Client: The target is a helix-hairpin-helix DNA-binding motif class 1 domain-containing protein from Polyangiaceae, possibly just one domain. The site spans helices and loops rich in arginine and lysine.

Target sequence: MLDGGIADAEVPATAVLPDGRVVLNLASAEDLRRLPGIGPTKAAGILALRMKLKRFRKIEDLRRVKGIGRRSLERLRPLCVVDPP

Starting antibody Fv: VH: EVQLQESGPSLVKPSQTLSLTCSVTGDSVADGEWSWIRKFPGNKLEYMGYIDTDGRTGYHPSLKSRISITRDTSKNQHYLQLSSVTTEDTATYYCANDDEGYWGEGTLVTVSA VL: DIVLTQSPATLSVTPGDSVSLSCRASQSVSNNLHWYQQKSHESPRLLIKYISERDSGIPSRFSGSGSGTDFTLSINSVETEDFGMYFCQQDSIDSTTFGGGTKLEIK

A model of the two together, with the target as the first chain:
């Protein structure tokens, strides 16, 4: 299947929306490290929590990650969505 | 495995500055939100303030003029200073990690002439 | 400021009884509501975080429920080691406050 559907748009294999927001339930560690203050340790923590919860239900779940407090969450909120729209 | 331990004087005179140290093992004080909470006689709890990963602080409004929370990441400690104390500052003082809800054992500080 | 009102102030029970402790917030705290146990001369012990998630190592007889402004800690079949103080905490972006506590004591 090589015809016109692929030529219409580049669909990246990442969980980053066209407006730049990261989709938390689809994100890889690399996708998560795009976020301010999210290094390898916090990205791993986010993925571990996602696995424990099976999926995030709300962005506030991120507060359960070590090093992501209530202040960090407010900075992340406009930069993330839980699920694809 | 994470342990928090308060240390400092148990008796302070009115008008002096109360200075306490929180020593942390098993976690890094450079990450997360680290706080001081006090329990008054009668079991009332007051959140005094915090220092977060970025080194930003926030303080209870009634304490803003006389409280300072700082840290030394090389010693893995954070500190409370409360100036101009009165007998109403007599309480058990706890340090805590806000993100995981882990508290130290607490230290009783009595303010008495 | 967000005020947390706990009731009852004291709850006298026999081991084996099931009990519910109430925490009411003066305004919505979303899911930022946590429960602690504190026994005499000990540090507070986190029991329940984010309304209903038990902290690691907390026995299943403890559970939390509620939403918005009304929250409940339930202890199913109280054991002798459960007697002590219980308090709720909210930690929204703007503040952290604690309830006045409920003393669970042996009848």
């Amino acid at each position: 299947m090589l015809d016109g559907g692929i030529a219409d748009a580049e669909v990246p294999a990442t969980a980053v929306l066209p407006d730049g927001r990261v989709v938390l339930n689809l994100a890889s560690a690399e996708d998560l490290r795009r976020l301010p203050g999210i290094g390898p340790t916090k990205a791993a923590g986010i993925l571990a929590l996602r696995m424990k919860l099976k999926r995030f239900r709300k962005i506030e779940d991120l507060r359960r990650v070590k090093g992501i407090g209530r202040r960090s969450l407010e900075r992340l909120r406009p930069l993330c969505v839980v699920d694809p729209p | 495995e994470v342990q928090l331990q308060e240390s400092g004087p148990s008796l302070v005179k009115p008008s002096q500055t109360l200075s306490l140290t929180c020593s942390v093992t098993g976690d890094s004080v450079a990450d997360g939100e680290w706080s001081w909470i006090r329990k008054f006689p009668g079991n009332k709890l007051e959140y005094m303030g915090y220092i977060d990963t970025d080194g930003r602080t926030g303080y209870h409004p009634s304490l803003k003029s006389r409280i300072s929370i700082t840290r030394d990441t090389s010693k893995n400690q954070h500190y409370l200073q409360l100036s101009s104390v009165t007998t109403e500052d007599t309480a058990t003082y706890y340090c805590a990690n806000d993100d995981e809800g882990y508290w130290g054992e607490g230290t009783l500080v009595t303010v008495s002439a | 400021d967000i005020v947390l009102t706990q009731s009852p102030a004291t709850l006298s029970v026999t081991p084996g009884d099931s009990v519910s402790l109430s925490c009411r917030a003066s305004q919505s705290v979303s899911n930022n509501l946590h429960w602690y146990q504190q026994k005499s001369h000990e540090s507070p012990r986190l029991l329940i975080k984010y309304i209903s998630e038990r902290d690691s190592g907390i026995p299943s007889r403890f559970s939390g429920s509620g939403s918005g402004t009304d929250f409940t800690l339930s202890i199913n079949s109280v054991e002798t080691e459960d007697f002590g103080m219980y308090f709720c905490q909210q930690d929204s972006i703007d503040s952290t406050t604690f309830g006045g506590g409920t003393k669970l004591e042996i009848k």

Consultant: All structures and binding outcomes here are computed predictions, not measurements. Numbering runs sequentially along each chain.

Client: Heavy-chain Asp52, in CDR-H2, grazes target Arg71. What does p.Asp52Glu do?

Consultant: It is predicted to improve binding and becomes the running best. Glu52 rests against target Arg71 and forms a salt bridge with Arg75, probably because the extra methylene extends its reach.

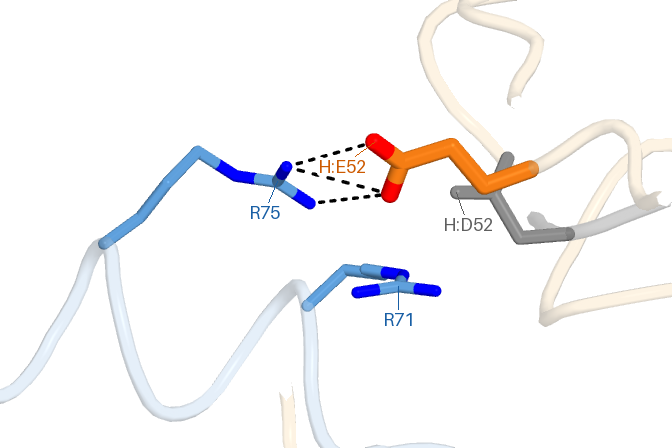
Heavy-chain p.Asp52Glu by target Arg71 and Arg75, with the old side chain gray, the new orange and target residues blue. These views use one predicted model apiece and draw its polar contacts as dashes; the discussion ignores those that don't recur across predictions.

Client: What about replacing that glutamate, p.Glu52Tyr, alongside heavy-chain p.Asp99Gln in CDR-H3, where aspartate skims target Gly69 and Arg70?

Consultant: The calculation strongly disfavors this mutant. No reliable pose emerges. Removing two acids beside a basic surface may hurt, but neither substitution can be singled out.

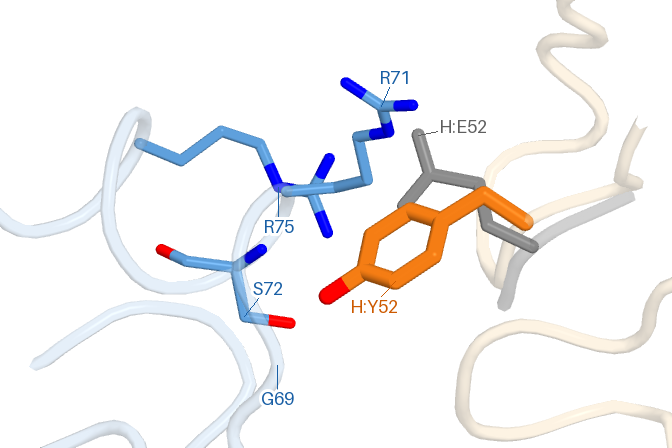
Heavy-chain p.Glu52Tyr, overlaid on the earlier pose, by target Gly69, Arg71, Ser72 and Arg75.

Client: Heavy-chain Glu33, in CDR-H1, forms salt bridges with target Arg70 and Arg71. How does p.Glu33Asp fare?

Consultant: It is predicted to bind worse. Its placement is uncertain, but with charge unchanged, the shorter reach is the likely problem.

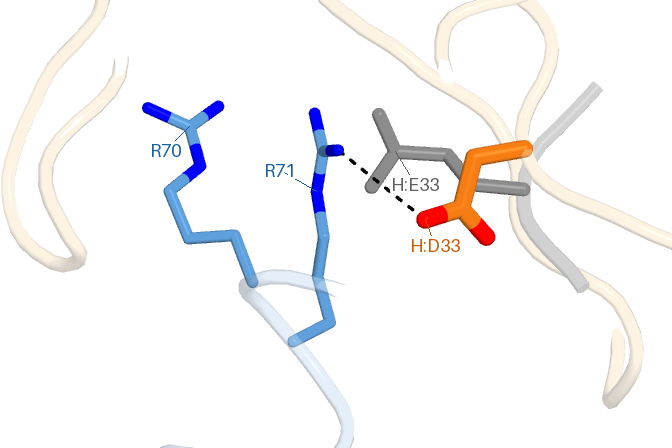
Heavy-chain p.Glu33Asp by target Arg70 and Arg71.

Client: And heavy-chain p.Arg56Lys with light-chain p.Asp91Glu?

Consultant: In CDR-H2, Arg56 sits near the similarly charged target Arg75. In CDR-L3, Asp91 pairs with target Arg63 and has backbone hydrogen bonds to Arg63 and Arg70. The mutant is disfavored by the calculation. Lys56 finds no steady partner, Glu91 keeps Arg63 but loses Arg70, and light-chain Asn32 releases Arg63. Those lost bonds may explain it.

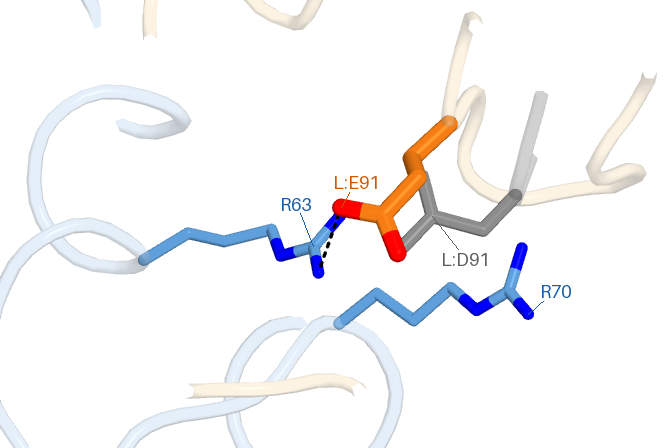
Light-chain p.Asp91Glu by target Arg63 and Arg70.

Client: Light-chain Ser92, in CDR-L3, has a backbone hydrogen bond to target Arg70. What of p.Ser92Tyr?

Consultant: The substitution is predicted to impair binding. The complex cannot be modelled confidently, so crowding by the ring is only a guess.

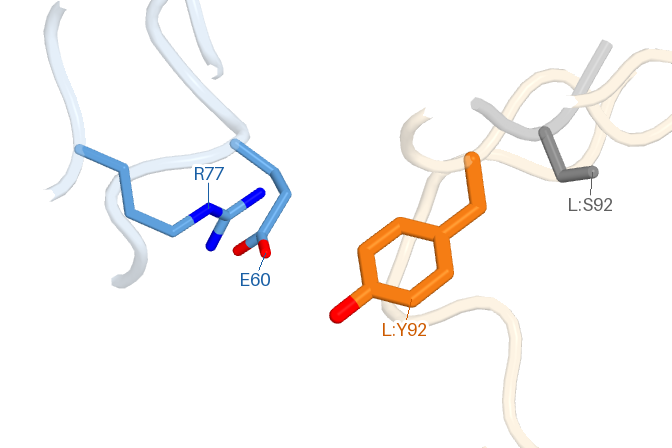
Light-chain p.Ser92Tyr with target Glu60 and Arg77.

Client: What if heavy-chain Arg56, beside target Arg75, undergoes p.Arg56Gly?

Consultant: This mutant is predicted to bind far better and becomes the running best. Gly56 only brushes target Arg71, and the pose shifts. Heavy-chain Asp31 gains a salt bridge to target Lys42, while heavy-chain Glu33 gains one to Arg63 and a bond to the Arg70 backbone. In exchange, heavy-chain Glu33 and Glu52 lose their respective bridges to target Arg71 and Arg75, and light-chain Asn32 releases Arg63. Shedding bulk and positive charge, both retained by lysine, probably lets the antibody settle differently.

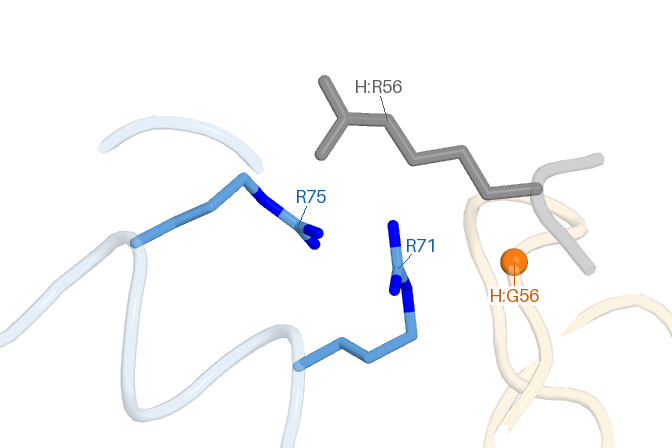
Heavy-chain p.Arg56Gly by target Arg71 and Arg75.

Client: Light-chain Ile93, in CDR-L3, lies against target Arg70 and Leu73. What does p.Ile93Asn do?

Consultant: Predicted binding is about the same, so isoleucine stays. Asn93 hardly reaches target Arg70, and heavy-chain Glu33 loses its Arg63 bridge. The contacts do not explain why this costs so little.

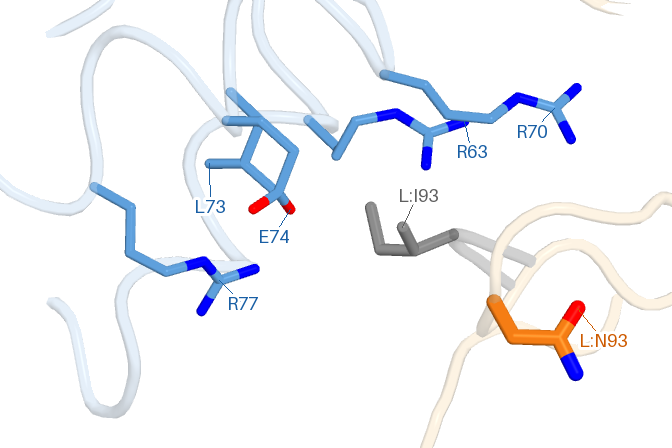
Light-chain p.Ile93Asn by target Arg63, Arg70, Leu73, Glu74 and Arg77.

Client: Light-chain Asp91 now holds target Arg63 by a salt bridge and a backbone hydrogen bond. And p.Asp91Ser?

Consultant: The calculation disfavors it. Serine keeps the backbone bond but replaces the salt bridge with a hydrogen bond, plausibly a weaker attraction. Light-chain Asn31 also loses its bond to target Lys58.

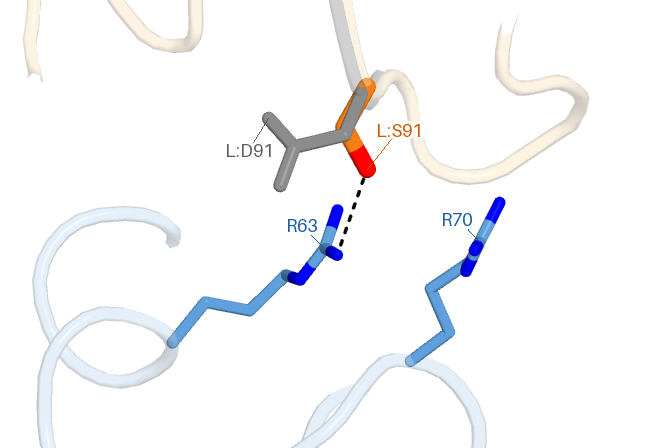
Light-chain p.Asp91Ser by target Arg63 and Arg70.

Client: Heavy-chain Thr53, in CDR-H2, lightly contacts target Lys42, Gly67 and Ser72. How about p.Thr53Gly?

Consultant: Binding is predicted to be far worse. Glycine makes no lasting contact, and heavy-chain Asp54 stops leaning on target Arg71, although light-chain Lys49 moves clear of target Lys52. Threonine may help hold the loop's shape.

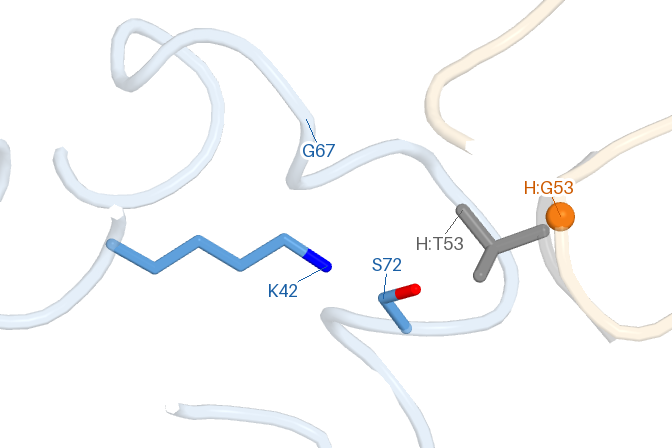
Heavy-chain p.Thr53Gly by target Lys42, Gly67 and Ser72.

Client: What about heavy-chain p.Glu33Trp with light-chain p.Thr96Tyr?

Consultant: Glu33 bridges target Arg63 and Arg70 and bonds to the latter's backbone, while Thr96, in CDR-L3, hydrogen-bonds to Arg70. Together the substitutions are predicted to impair binding severely. There is no trustworthy pose, but two large rings may leave that arginine little room.

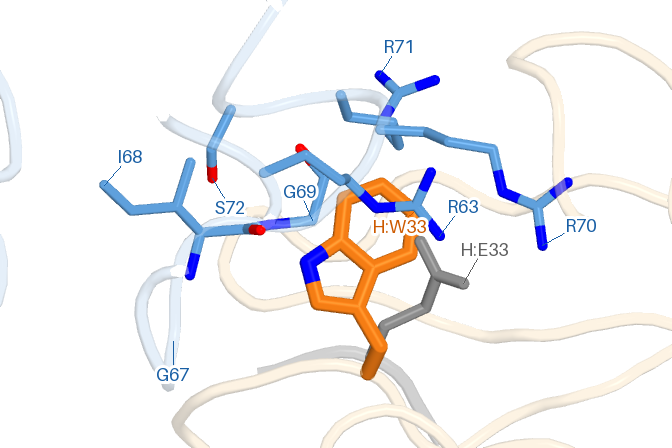
Heavy-chain p.Glu33Trp, overlaid on the earlier pose, by target Arg63 and Gly67 through Ser72.

Client: Heavy-chain Asp54, in CDR-H2, nestles against target Arg71 and Arg75, bridging both. What happens with p.Asp54Glu?

Consultant: It is strongly disfavored by the calculation. Only the Arg75 bridge survives, and heavy-chain Glu52 loses its packing against target Gly69 and its bonds to the Gly69 and Arg70 backbone. Extra length here seems to disturb the neighboring acid.

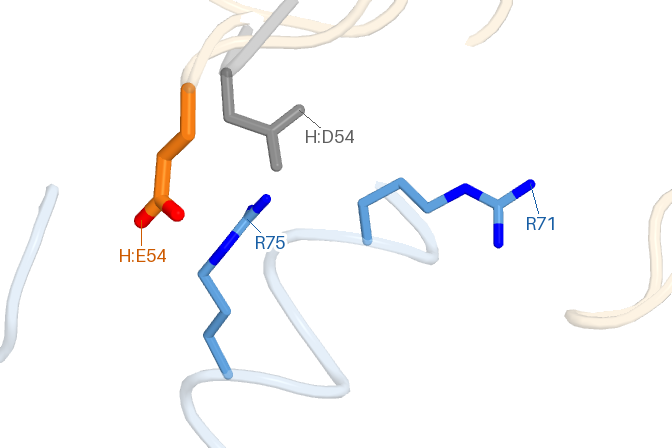
Heavy-chain p.Asp54Glu by target Arg71 and Arg75.

Client: And heavy-chain p.Gly56Ser with light-chain p.Tyr50His? Gly56 brushes target Arg71, and Tyr50, in CDR-L2, rests on target Arg64.

Consultant: The mutant is predicted to bind far worse. Ser56 has no stable contact, while His50 lies against target Arg63 and Arg64 and bonds to the Arg63 backbone. The pose shifts, restoring older bridges to target Arg71 and Arg75 but breaking those from heavy-chain Asp31 to Lys42 and heavy-chain Glu33 to Arg63. That apparent reversal may be the cost, and either substitution could cause it.

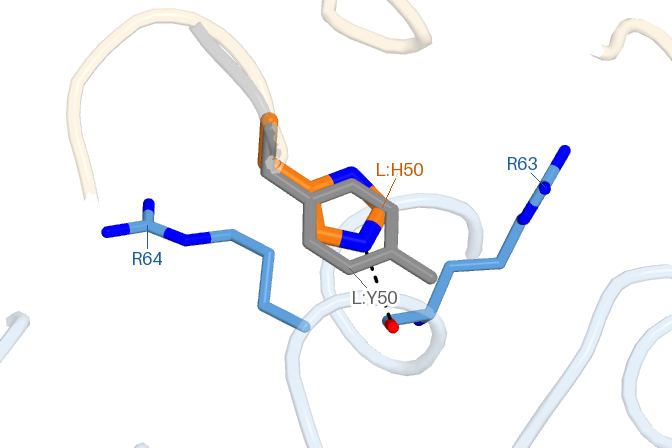
Light-chain p.Tyr50His by target Arg63 and Arg64, with the old binder overlaid on the new pose.

Client: In light-chain CDR-L2, Ser52 has no steady contact and Glu53 bridges target Lys52 and Arg64. What of p.Ser52Asp with p.Glu53Asp?

Consultant: The calculation favors the pair, and both enter the running best. Asp53 keeps both bridges, and Asp52 remains without a partner. Added negative charge near a basic patch may help, though the contacts show no clear cause and neither substitution is isolated.

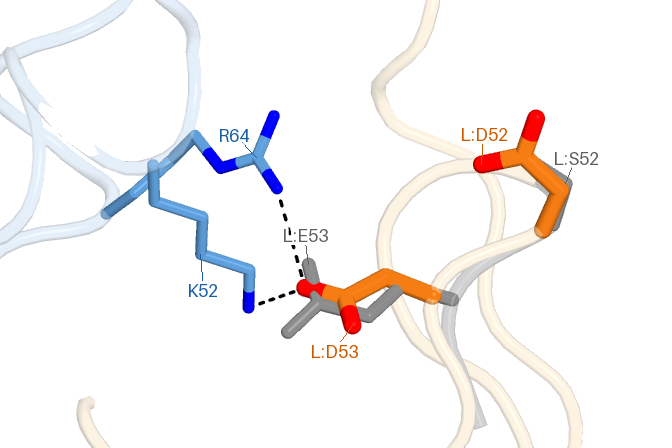
Light-chain p.Ser52Asp and p.Glu53Asp by target Lys52 and Arg64.

Client: How about heavy-chain p.Asp98Glu with light-chain p.Ile93Asn? Asp98, in CDR-H3, bridges target Arg70, and Ile93 touches target Leu73.

Consultant: Predicted binding hardly changes, and neither is kept. Glu98 loses the bridge, while Asn93 gains a backbone bond to target Arg70 as light-chain Ser92 loses one. Heavy-chain Glu33 settles against target Gly69, and heavy-chain Asp99 releases target Gly67. Gains and losses may cancel.

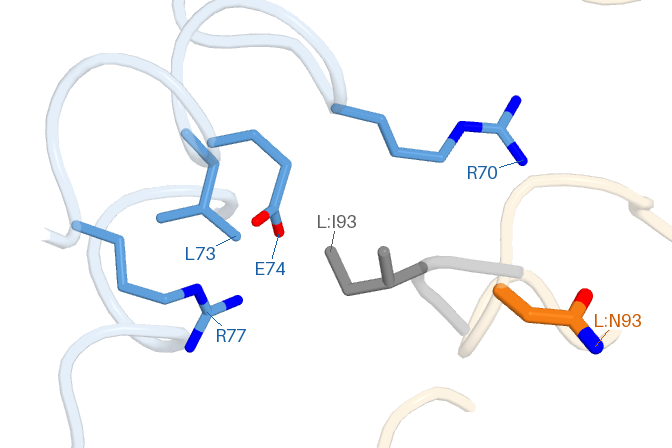
Light-chain p.Ile93Asn in the double mutant, by target Arg70, Leu73, Glu74 and Arg77.

Client: And heavy-chain p.Gly56Val with light-chain p.Asp53Asn? Gly56 still grazes target Arg71, and Asp53 bridges target Lys52 and Arg64.

Consultant: They are predicted to impair binding greatly. No dependable pose results. Valine could strain the loop, neutral asparagine cannot form salt bridges, and either or both might be responsible.

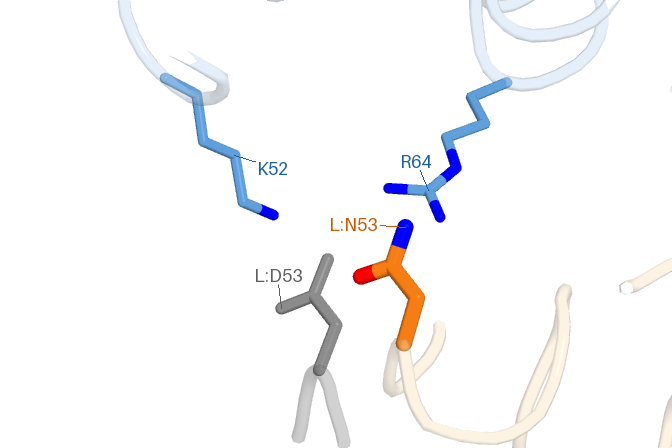
Light-chain p.Asp53Asn with target Lys52 and Arg64.

Client: What does light-chain p.Ile93Asn do alone in this running best, where isoleucine meets target Leu73?

Consultant: The calculation is essentially indifferent, so isoleucine remains. Asn93 merely skims target Arg70, suggesting that the hydrophobic contact contributes little.

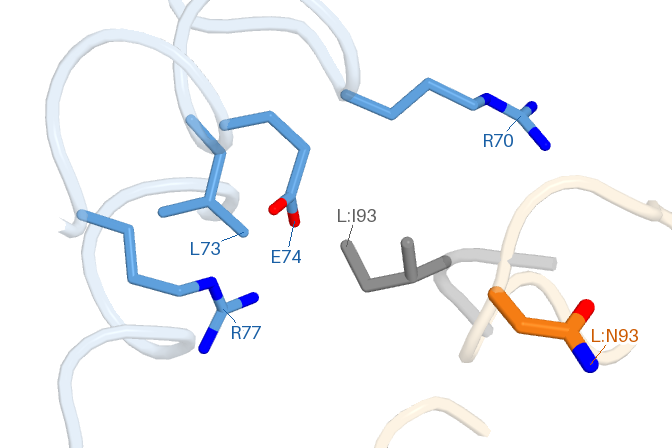
Light-chain p.Ile93Asn by target Arg70, Leu73, Glu74 and Arg77.

Client: What about heavy-chain p.Thr53Glu with light-chain p.Asp91Tyr? Thr53 brushes target Lys42, Gly67 and Ser72, and Asp91 now scarcely reaches target Arg63.

Consultant: This mutant is predicted to bind far worse. Yet Glu53 bridges target Lys42 and Arg75, and Tyr91 lies against target Arg63 and Arg70. These new contacts do not explain the result.

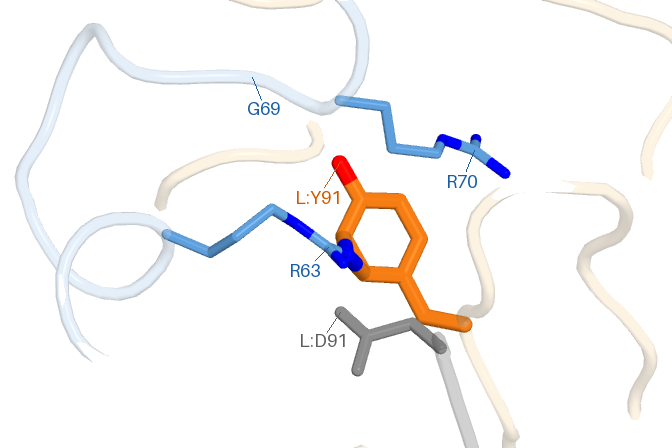
Light-chain p.Asp91Tyr by target Arg63, Gly69 and Arg70.

Client: And heavy-chain p.Gly56Gln with light-chain p.Tyr50Asn, where glycine grazes target Arg71 and tyrosine rests on target Arg64?

Consultant: The calculation strongly disfavors them. Gln56 has no steady partner, and Asn50 still meets Arg64. The pose shifts, adding contacts to target Arg71 while heavy-chain Asp27, Asp31 and Glu33 lose bridges to target Lys66, Lys42 and Arg63, respectively. A side chain at heavy-chain position 56 may obstruct the preferred pose, but glycine is never replaced alone.

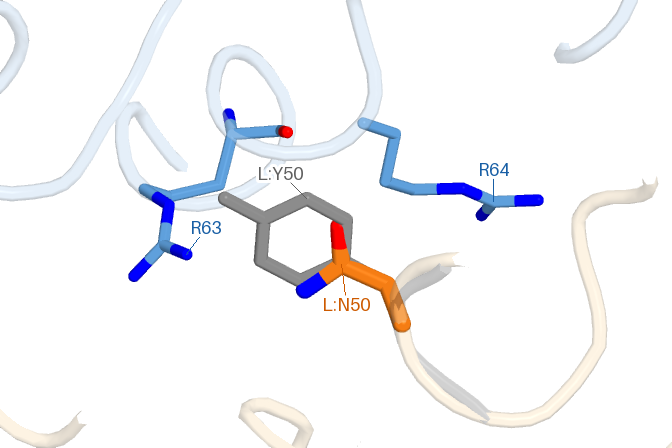
Light-chain p.Tyr50Asn by target Arg63 and Arg64, with the old binder overlaid on the new pose.

Client: Which design is best overall?

Consultant: The one with heavy-chain p.Asp52Glu and p.Arg56Gly plus light-chain p.Ser52Asp and p.Glu53Asp. It is predicted to bind far better than the start, with a confidently modelled interface.

Final design: VH: EVQLQESGPSLVKPSQTLSLTCSVTGDSVADGEWSWIRKFPGNKLEYMGYIETDGGTGYHPSLKSRISITRDTSKNQHYLQLSSVTTEDTATYYCANDDEGYWGEGTLVTVSA VL: DIVLTQSPATLSVTPGDSVSLSCRASQSVSNNLHWYQQKSHESPRLLIKYIDDRDSGIPSRFSGSGSGTDFTLSINSVETEDFGMYFCQQDSIDSTTFGGGTKLEIK

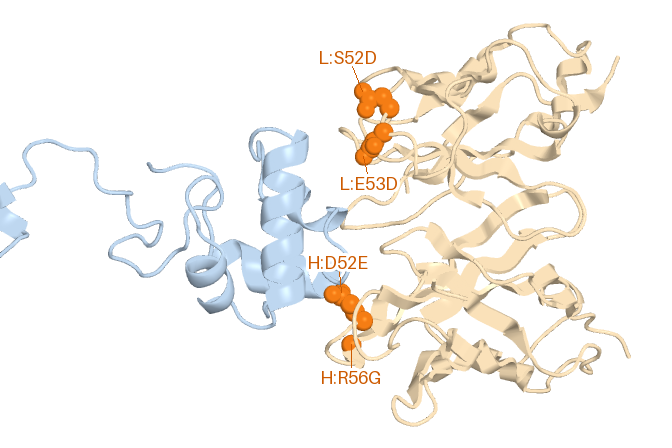
The whole final complex, target pale blue and binder pale orange, with side chains that differ from the start as orange spheres.

Client: What does this target want from a binder?

Consultant: The predictions favor acids of suitable length facing its arginines and lysines. Target Arg70 is central, held by heavy-chain Glu33, Tyr47, Tyr50 and Asp98 and light-chain Ser92 and Thr96. Heavy-chain Glu52 bonds to the target backbone from Gly69 to Ser72, and heavy-chain Asp54 bridges Arg71 and Arg75. Around them, heavy-chain Asp27, Asp31, Asp99 and Glu100 cover target Lys42, Arg63 and Lys66, while light-chain Asp53 pairs with target Lys52 and Arg64.

At heavy-chain positions, the calculation prefers glutamate at 33 and 52, threonine at 53, the shorter aspartate at 54 and glycine at 56. At light-chain positions, it favors the aspartate pair at 52 and 53 and aspartate at 91, and tolerates asparagine at 93. It argues against a long positive side chain beside target Arg75, removing interface acids, and adding bulky rings around target Arg70, although much of that evidence comes from paired substitutions.